# Fitting a minibinder to a nucleotidyltransferase domain

The surface this binder covers is mostly helical, a stretch of aromatic and aliphatic side chains with polar and charged residues among them. It belongs to a polymerase beta nucleotidyltransferase domain-containing protein from Bacillota. All structures and outcomes described here are a model's predictions, and none has been verified by experiment.

Target sequence: MLLEKILPVLERYNVHTCYLFGSRATGGAGPDSDVDLAVLFFPYDPTVHNLDLQVEMEAALSRTLHPLKVDLVFLQKEKITFRFEVISSGKVIYCRDHDERTDFEDIVVRDYLDFAPFLNRYYREMLEAIEGGEFFAE

Starting sequence of the 93-residue binder: MKLKFEYIDENGEKVTATYKSKKDLASDFLKLHGEILDEYGVGISEKLYEIIYERMLDILKRFSKKQLERFVGSFPENLKELKKLLKEWKESR

Each trial alters the binder and is compared with the working design, the best one so far.

## Trial 1: p.Ile52Val

Binder Ile52, in helix 2, rests against target Tyr123 and Leu127. What does shortening it by one carbon do?

Prediction: The variant is predicted to bind more tightly and becomes the working design. Valine keeps both partners, while binder His33 gains a hydrogen bond to target Tyr123 and binder Gly41 a backbone bond to target Ile80. The smaller side chain may let the binder settle closer.

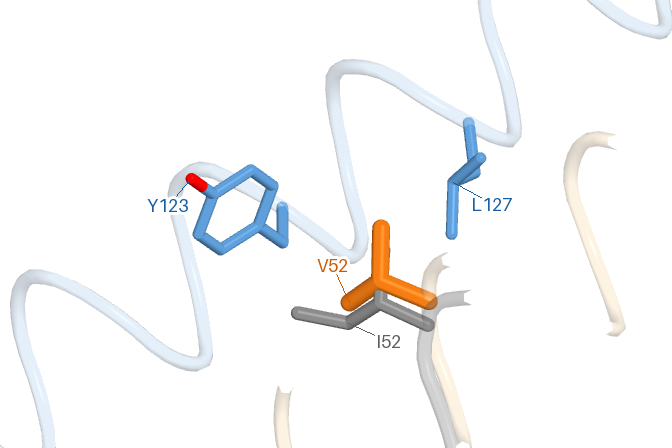
The p.Ile52Val replacement beside target Tyr123 and Leu127, with the old side chain gray, the new one orange and target residues blue. Here and below, any dashes link polar atoms that lie close in one sampled model; a bond that most other predictions lack is treated as absent in the text.

## Trial 2: p.Leu86Tyr

Binder Leu86, in helix 3, touches target Phe118. Does an aromatic ring suit this spot?

Prediction: This version ranks lower and is dropped. The model cannot place it reliably, so no contacts explain the result.

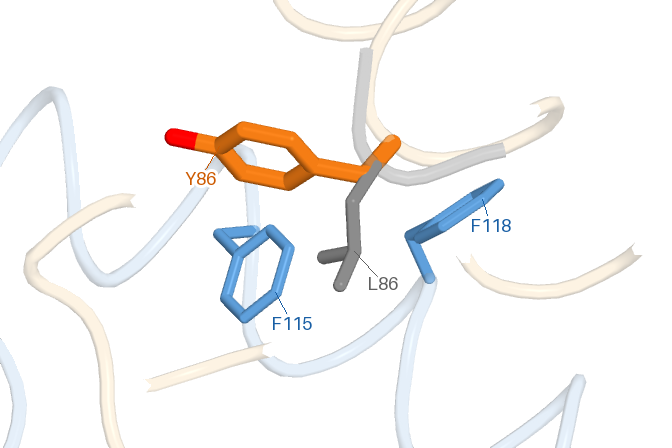
The p.Leu86Tyr replacement with target Phe115 and Phe118.

## Trial 3: p.Leu30Lys

Binder Leu30, in helix 1, only grazes target Tyr123. How does lysine fare here?

Prediction: Binding is predicted to be much weaker, with no dependable docking, so leucine stays. It may support the binder's own hydrophobic packing, where a charge would be costly.

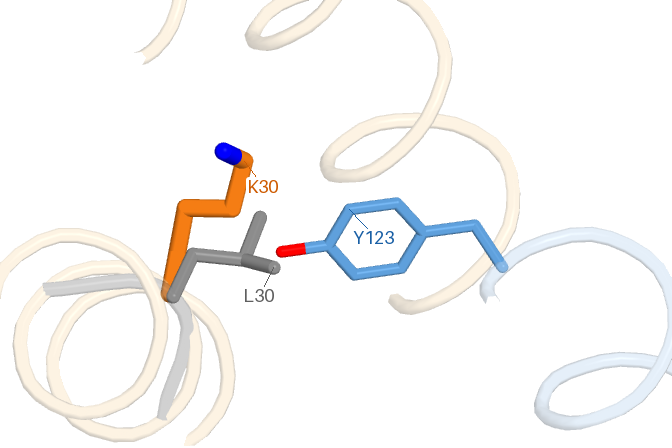
The p.Leu30Lys variant laid onto the earlier design's pose, near target Tyr123.

## Trial 4: p.Phe5Val + p.Asp24Glu + p.His33Gln

Binder Phe5 (strand 1) and Asp24 (helix 1) make no lasting target contact. His33 (helix 1) lies against target Tyr122 and Tyr123, hydrogen-bonding to the latter. What follows from replacing all three?

Prediction: The set is predicted to boost binding and is carried forward. Gln33 hydrogen-bonds to both tyrosines, though binder Val42 loses its backbone bonds to target Thr81. A flexible amide plausibly suits tyrosine hydroxyls, but the two replacements away from the interface could also contribute.

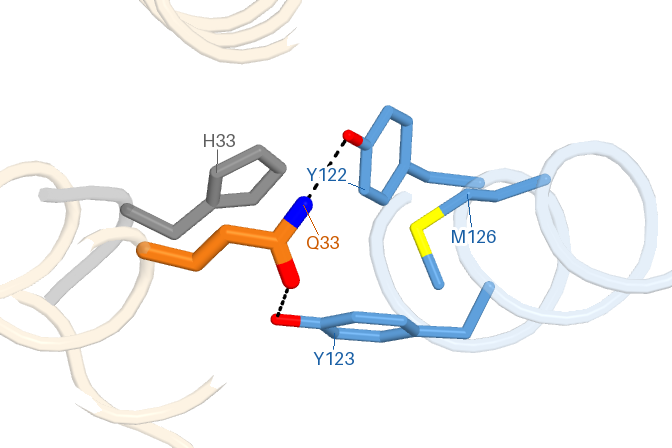
The p.His33Gln replacement among target Tyr122, Tyr123 and Met126.

## Trial 5: p.Leu48Lys

Binder Leu48, in helix 2, contacts target Leu119 and Tyr123. Can lysine take its place?

Prediction: The replacement is predicted to be harmless but no improvement, and is not kept. Lysine leaves target Leu119, lies along Tyr123 and hydrogen-bonds to Asn120, perhaps an even trade of hydrophobic for polar contact.

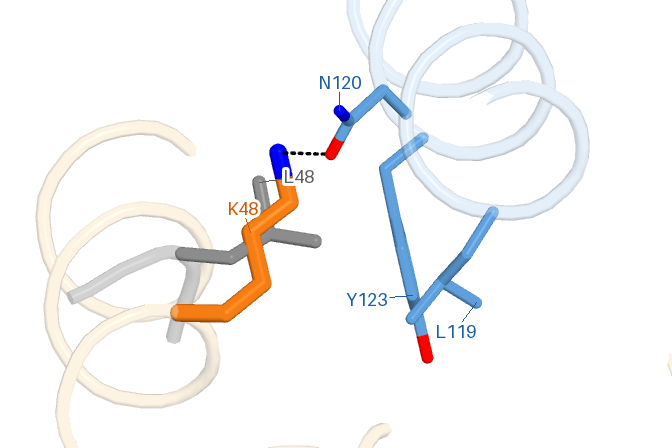
The p.Leu48Lys replacement with target Leu119, Asn120 and Tyr123.

## Trial 6: p.Gln33Ala + p.Val42Tyr + p.Arg70Val

Binder Gln33 bonds to target Tyr122 and Tyr123, loop residue Val42 sits against target Ile80 and Phe115, and Arg70 (helix 3) meets target Phe135. How do these replacements add up?

Prediction: The variant ranks far lower and is discarded. Tyr42 keeps its neighbors and Val70 also reaches target Phe136, but Ala33 cannot make glutamine's hydrogen bonds, and binder Asp38 loses its salt bridge to target Lys79. Those polar losses may outweigh the added packing.

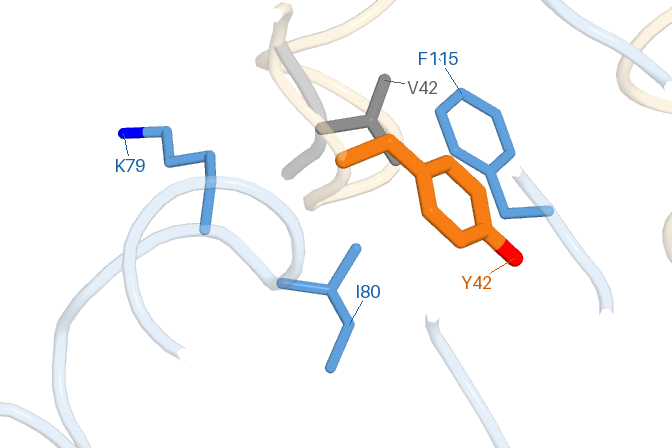
The p.Val42Tyr replacement beside target Lys79, Ile80 and Phe115.

## Trial 7: p.Gln33Phe + p.Ile44Lys + p.Ser74Leu + p.Leu82Met

Binder Gln33 bonds to the same tyrosines, and loop residue Ile44 touches target Leu119 and Tyr123. In helix 3, Ser74 meets target Phe135 and Leu82 meets target Tyr122. What happens when all four change?

Prediction: By the model, this design is far less likely to bind, and it is set aside without a credible pose. Losing the amide at 33 or putting charge at 44 could be responsible, but neither is isolated.

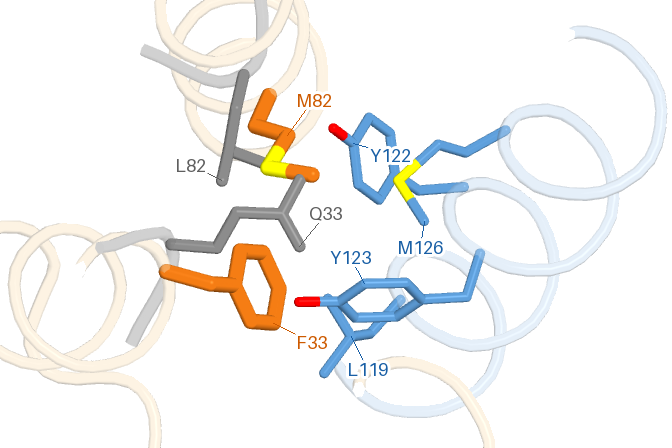
The variant with p.Gln33Phe + p.Leu82Met laid onto the earlier design's pose, by target Leu119, Tyr122, Tyr123 and Met126.

## Trial 8: p.Gln33Tyr + p.Trp89Asn

Binder Gln33 engages target Tyr122 and Tyr123, while Trp89 (helix 3) covers target Asp114, Phe115 and Phe118. What if one position gains a ring and the other loses its rings?

Prediction: The pair is predicted to diminish binding sharply and is rejected. Its placement is uncertain, but asparagine probably cannot cover the phenylalanines, and tyrosine may crowd position 33.

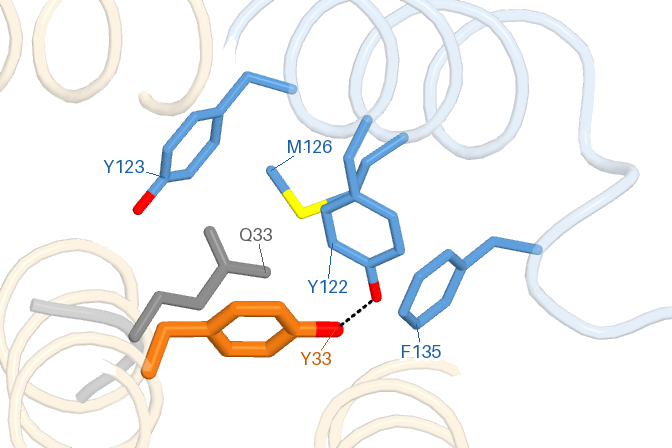
The p.Gln33Tyr replacement with target Tyr122, Tyr123, Met126 and Phe135.

## Trial 9: p.Asp28Glu + p.Leu86Tyr

Binder Asp28, in helix 1, has no stable target partner, and Leu86 touches target Phe118. How does tyrosine at 86 do in this company?

Prediction: The pair is predicted to be helpful and joins the working design. Tyr86 reaches target Phe115 as well as Phe118, and binder Val42 regains its backbone bonds to target Thr81. Since tyrosine ranked lower in trial 2, its value seems to depend on Glu28 or the replacements from trial 4.

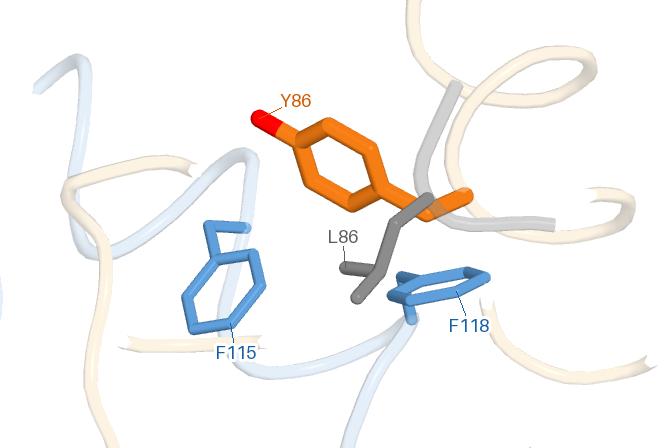
The p.Leu86Tyr replacement next to target Phe115 and Phe118.

## Trial 10: p.Ile44Val + p.Leu48Lys + p.Met56Leu + p.Asn78Ala

Binder Ile44 and Leu48 both contact target Leu119 and Tyr123. Met56 (helix 2) touches target Leu127, and Asn78 (helix 3) touches target Phe135. What is the combined effect?

Prediction: Tighter binding is predicted, and all four are kept. Val44 retains target Leu119, Lys48 bonds to target Asn120, and Leu56 spans target Leu127 and Ile130. Ala78 only brushes target Tyr122, and binder Gln33 lets go of target Tyr123. Lys48 alone was neutral, so the wider reach of Leu56 is a plausible, unisolated contributor.

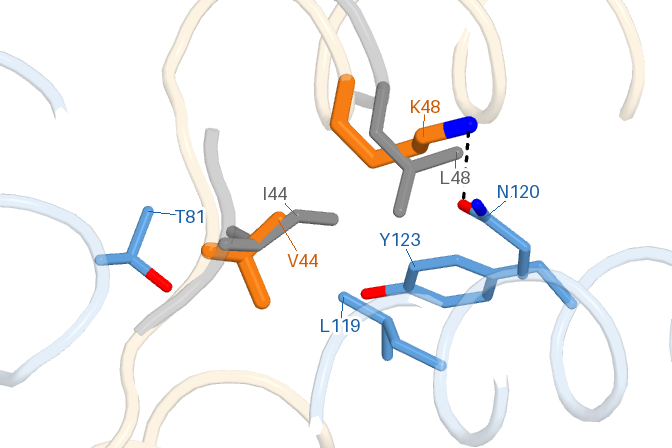
The p.Leu48Lys + p.Ile44Val replacements near target Thr81, Leu119, Asn120 and Tyr123.

## Trial 11: p.Lys31Asn

Binder Lys31, in helix 1, makes no persistent target contact. Does its charge matter?

Prediction: The ranking hardly moves, and lysine stays. Asparagine finds no partner either, which probably explains the tie.

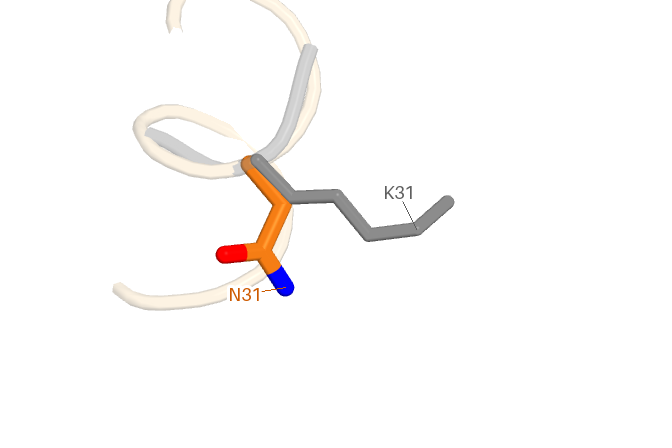
The p.Lys31Asn replacement, with no target residue close enough to draw.

## Trial 12: p.Gln33His + p.Leu37Phe + p.Lys48Leu + p.Tyr86Leu

Binder Gln33 bonds to target Tyr122, and Leu37 (helix 1) skims target Leu119 and Tyr123. Lys48 bonds to target Asn120, and Tyr86 contacts target Phe115 and Phe118. What do three reversions and a new ring do?

Prediction: This combination is predicted to be very harmful and is dropped. His33 keeps its bond and Phe37 packs against target Phe115, Leu119 and Tyr123, but Leu48 gives up target Asn120 and Leu86 gives up target Phe115. Binder Val42 loses its bonds to target Thr81, and binder Arg93 its salt bridge to target Asp114. The added bulk may displace these anchors.

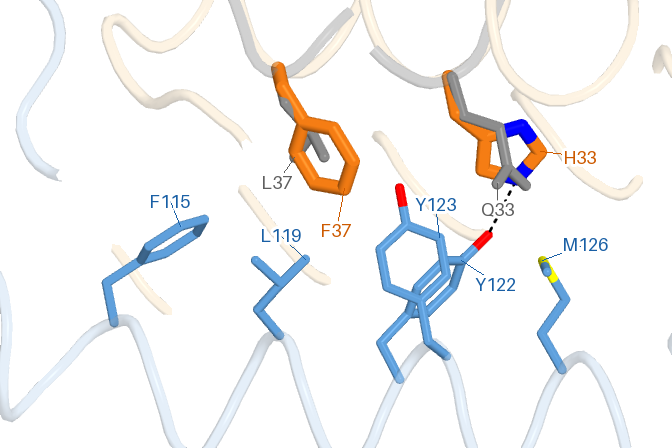
The p.Gln33His + p.Leu37Phe replacements among target Phe115, Leu119, Tyr122, Tyr123 and Met126.

## Trial 13: p.Lys22Arg + p.Gly73Ala

Neither binder Lys22 (helix 1) nor Gly73 (helix 3) engages the target consistently. What comes of swapping one base for another and adding a methyl group?

Prediction: Predicted binding is about the same, so neither is adopted. Both new residues also stay clear of the target.

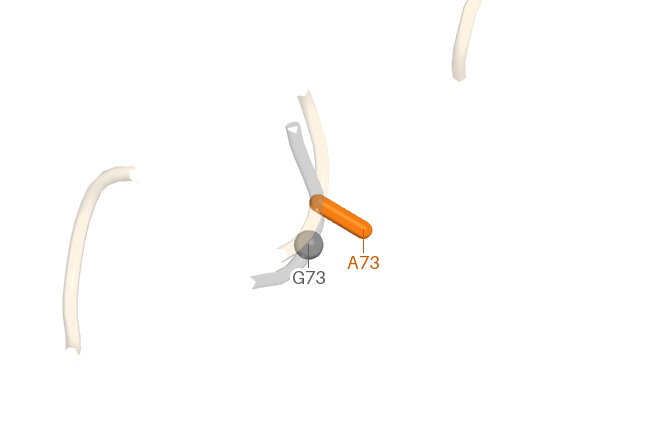
The p.Gly73Ala replacement, with no target residue near enough to show.

## Trial 14: p.Lys2Ser + p.Gly34Ala + p.Glu35Lys

Binder Lys2 (a loop) and Gly34 and Glu35 (helix 1) lack regular target contacts. Does rearranging their charges and size register?

Prediction: The variant ranks about level and is not retained. None of the new residues engages the target, though binder Val52 picks up target Leu127.

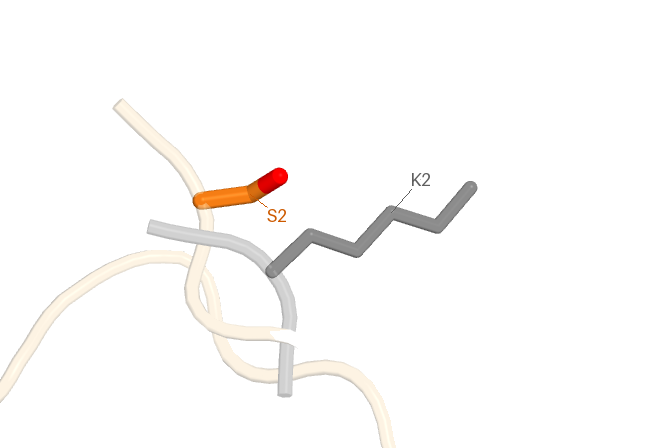
The p.Lys2Ser replacement, too far from the target for any of its residues to be drawn.

## Trial 15: p.Gly41Gln + p.Ser45Lys + p.Arg55Trp

Binder loop residue Gly41 bonds backbone to backbone with target Ile80, and nearby Ser45 grazes target Thr81 and Glu85. Arg55 (helix 2) lies on target Leu127. How do larger side chains fare?

Prediction: Much weaker binding is predicted, no trustworthy pose emerges, and the set is discarded. The loop may need glycine's backbone freedom, although either other replacement could be at fault.

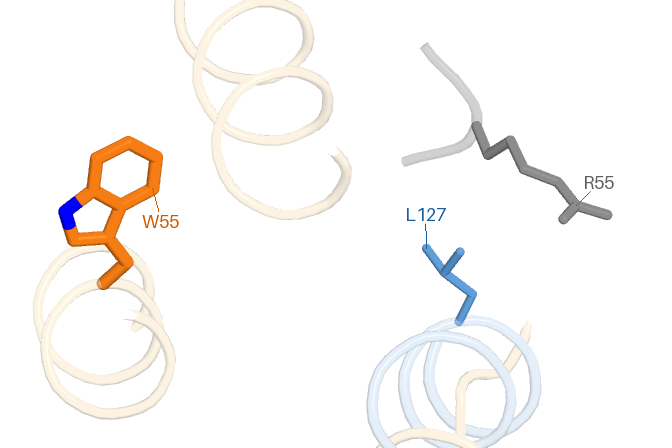
The variant with p.Arg55Trp laid onto the earlier design's pose, beside target Leu127.

## Trial 16: p.Glu46Gln + p.Leu82Thr + p.Leu85Met

Binder Glu46 (helix 2) scarcely reaches target Glu85. In helix 3, Leu82 contacts target Tyr122, and Leu85 contacts target Phe118 and Tyr122. What do these replacements bring?

Prediction: The design ranks far lower and is rejected. Gln46 has no steady partner, Thr82 adds a hydrogen bond to target Tyr122, and Met85 keeps its neighbors. However, binder Gly41 loses its bond to target Ile80, and binder Asp38 leaves target Lys79. The interface may shift without the leucines, but the contacts do not clearly explain so large a drop.

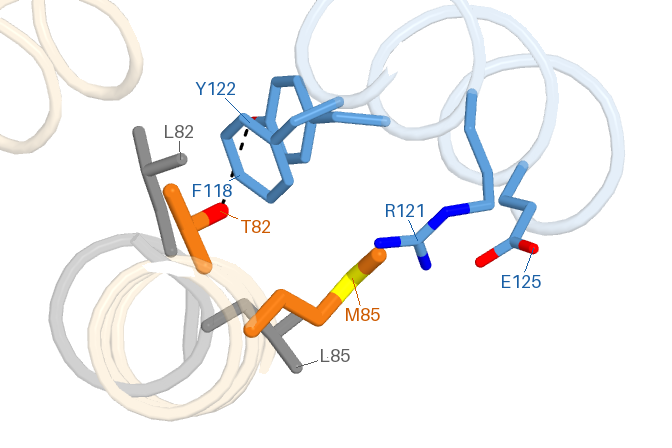
The p.Leu85Met + p.Leu82Thr replacements with target Phe118, Arg121, Tyr122 and Glu125.

## Trial 17: p.Lys48Val + p.Arg55Ile + p.Leu82Gln

Binder Lys48 meets target Asn120 and Tyr123, Arg55 meets target Leu127, and Leu82 meets target Tyr122. What if two turn hydrophobic and the third polar?

Prediction: The model finds this variant far less likely to bind and cannot dock it convincingly, so it is dropped. As in trial 16, position 82 becomes polar, suggesting without proving that it needs a hydrophobic side chain.

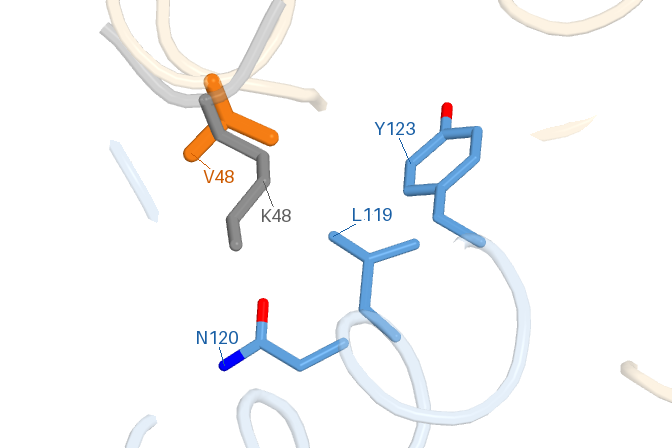
The p.Lys48Val replacement near target Leu119, Asn120 and Tyr123.

## Trial 18: p.Gly73Ala

Binder Gly73 has no lasting target contact. What does alanine, which generally favors helices, do on its own?

Prediction: It is predicted to be harmless, without benefit, and glycine stays. As in trial 13, alanine remains away from the target.

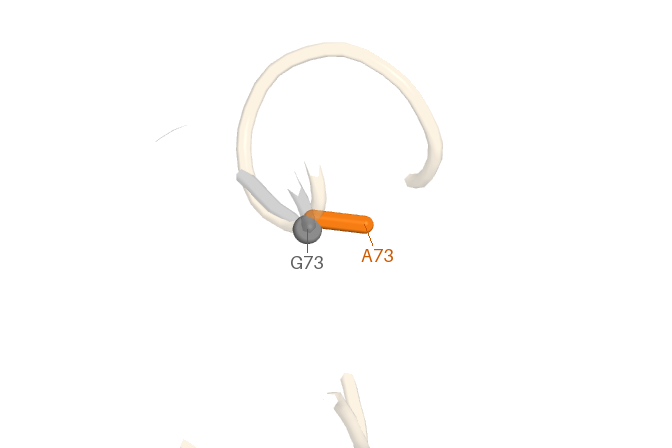
The p.Gly73Ala replacement, with no target residue within drawing range.

## The resulting design

The best design is the one from trial 10, which also carries the replacements from trials 1, 4 and 9. It ranks far higher than the start, and its interface is predicted with confidence.

Final sequence: MKLKVEYIDENGEKVTATYKSKKELASEFLKLQGEILDEYGVGVSEKKYEIVYERLLDILKRFSKKQLERFVGSFPEALKELKKLYKEWKESR

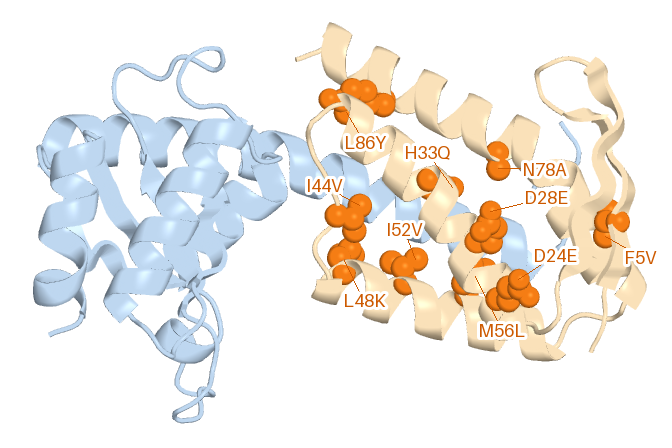
The whole final complex, with the target pale blue, the binder pale orange and side chains that differ from the start as orange spheres.

## What this target wants

The predictions favor hydrophobic cover along the target's helical face. Binder Leu85, Tyr86 and Trp89 cover the patch around target Phe115 and Phe118, though the tyrosine's value depends on context. Binder Leu82 meets target Tyr122, compact valines at 44 and 52 meet target Leu119 and Tyr123, and binder Phe29, Leu56, Ile59 and Phe71 cover the stretch from target Met126 to Phe136.

Polar anchors complete the modelled fit. Binder Gln33 bonds to target Tyr122, binder Lys48 to target Asn120, and the backbone of binder residues 41 to 43 to target Ile80 and Thr81. Binder Arg62 and Arg93 pair with target Glu131 and Asp114.

The clearest thing to avoid is lysine at binder position 30. On weaker evidence from combined replacements, the predictions also disfavor alanine, phenylalanine or tyrosine at 33, bulk at 37, 41 or 42, polar residues at 82, and giving up Arg55 or Trp89. Changes confined to positions away from the interface make little predicted difference.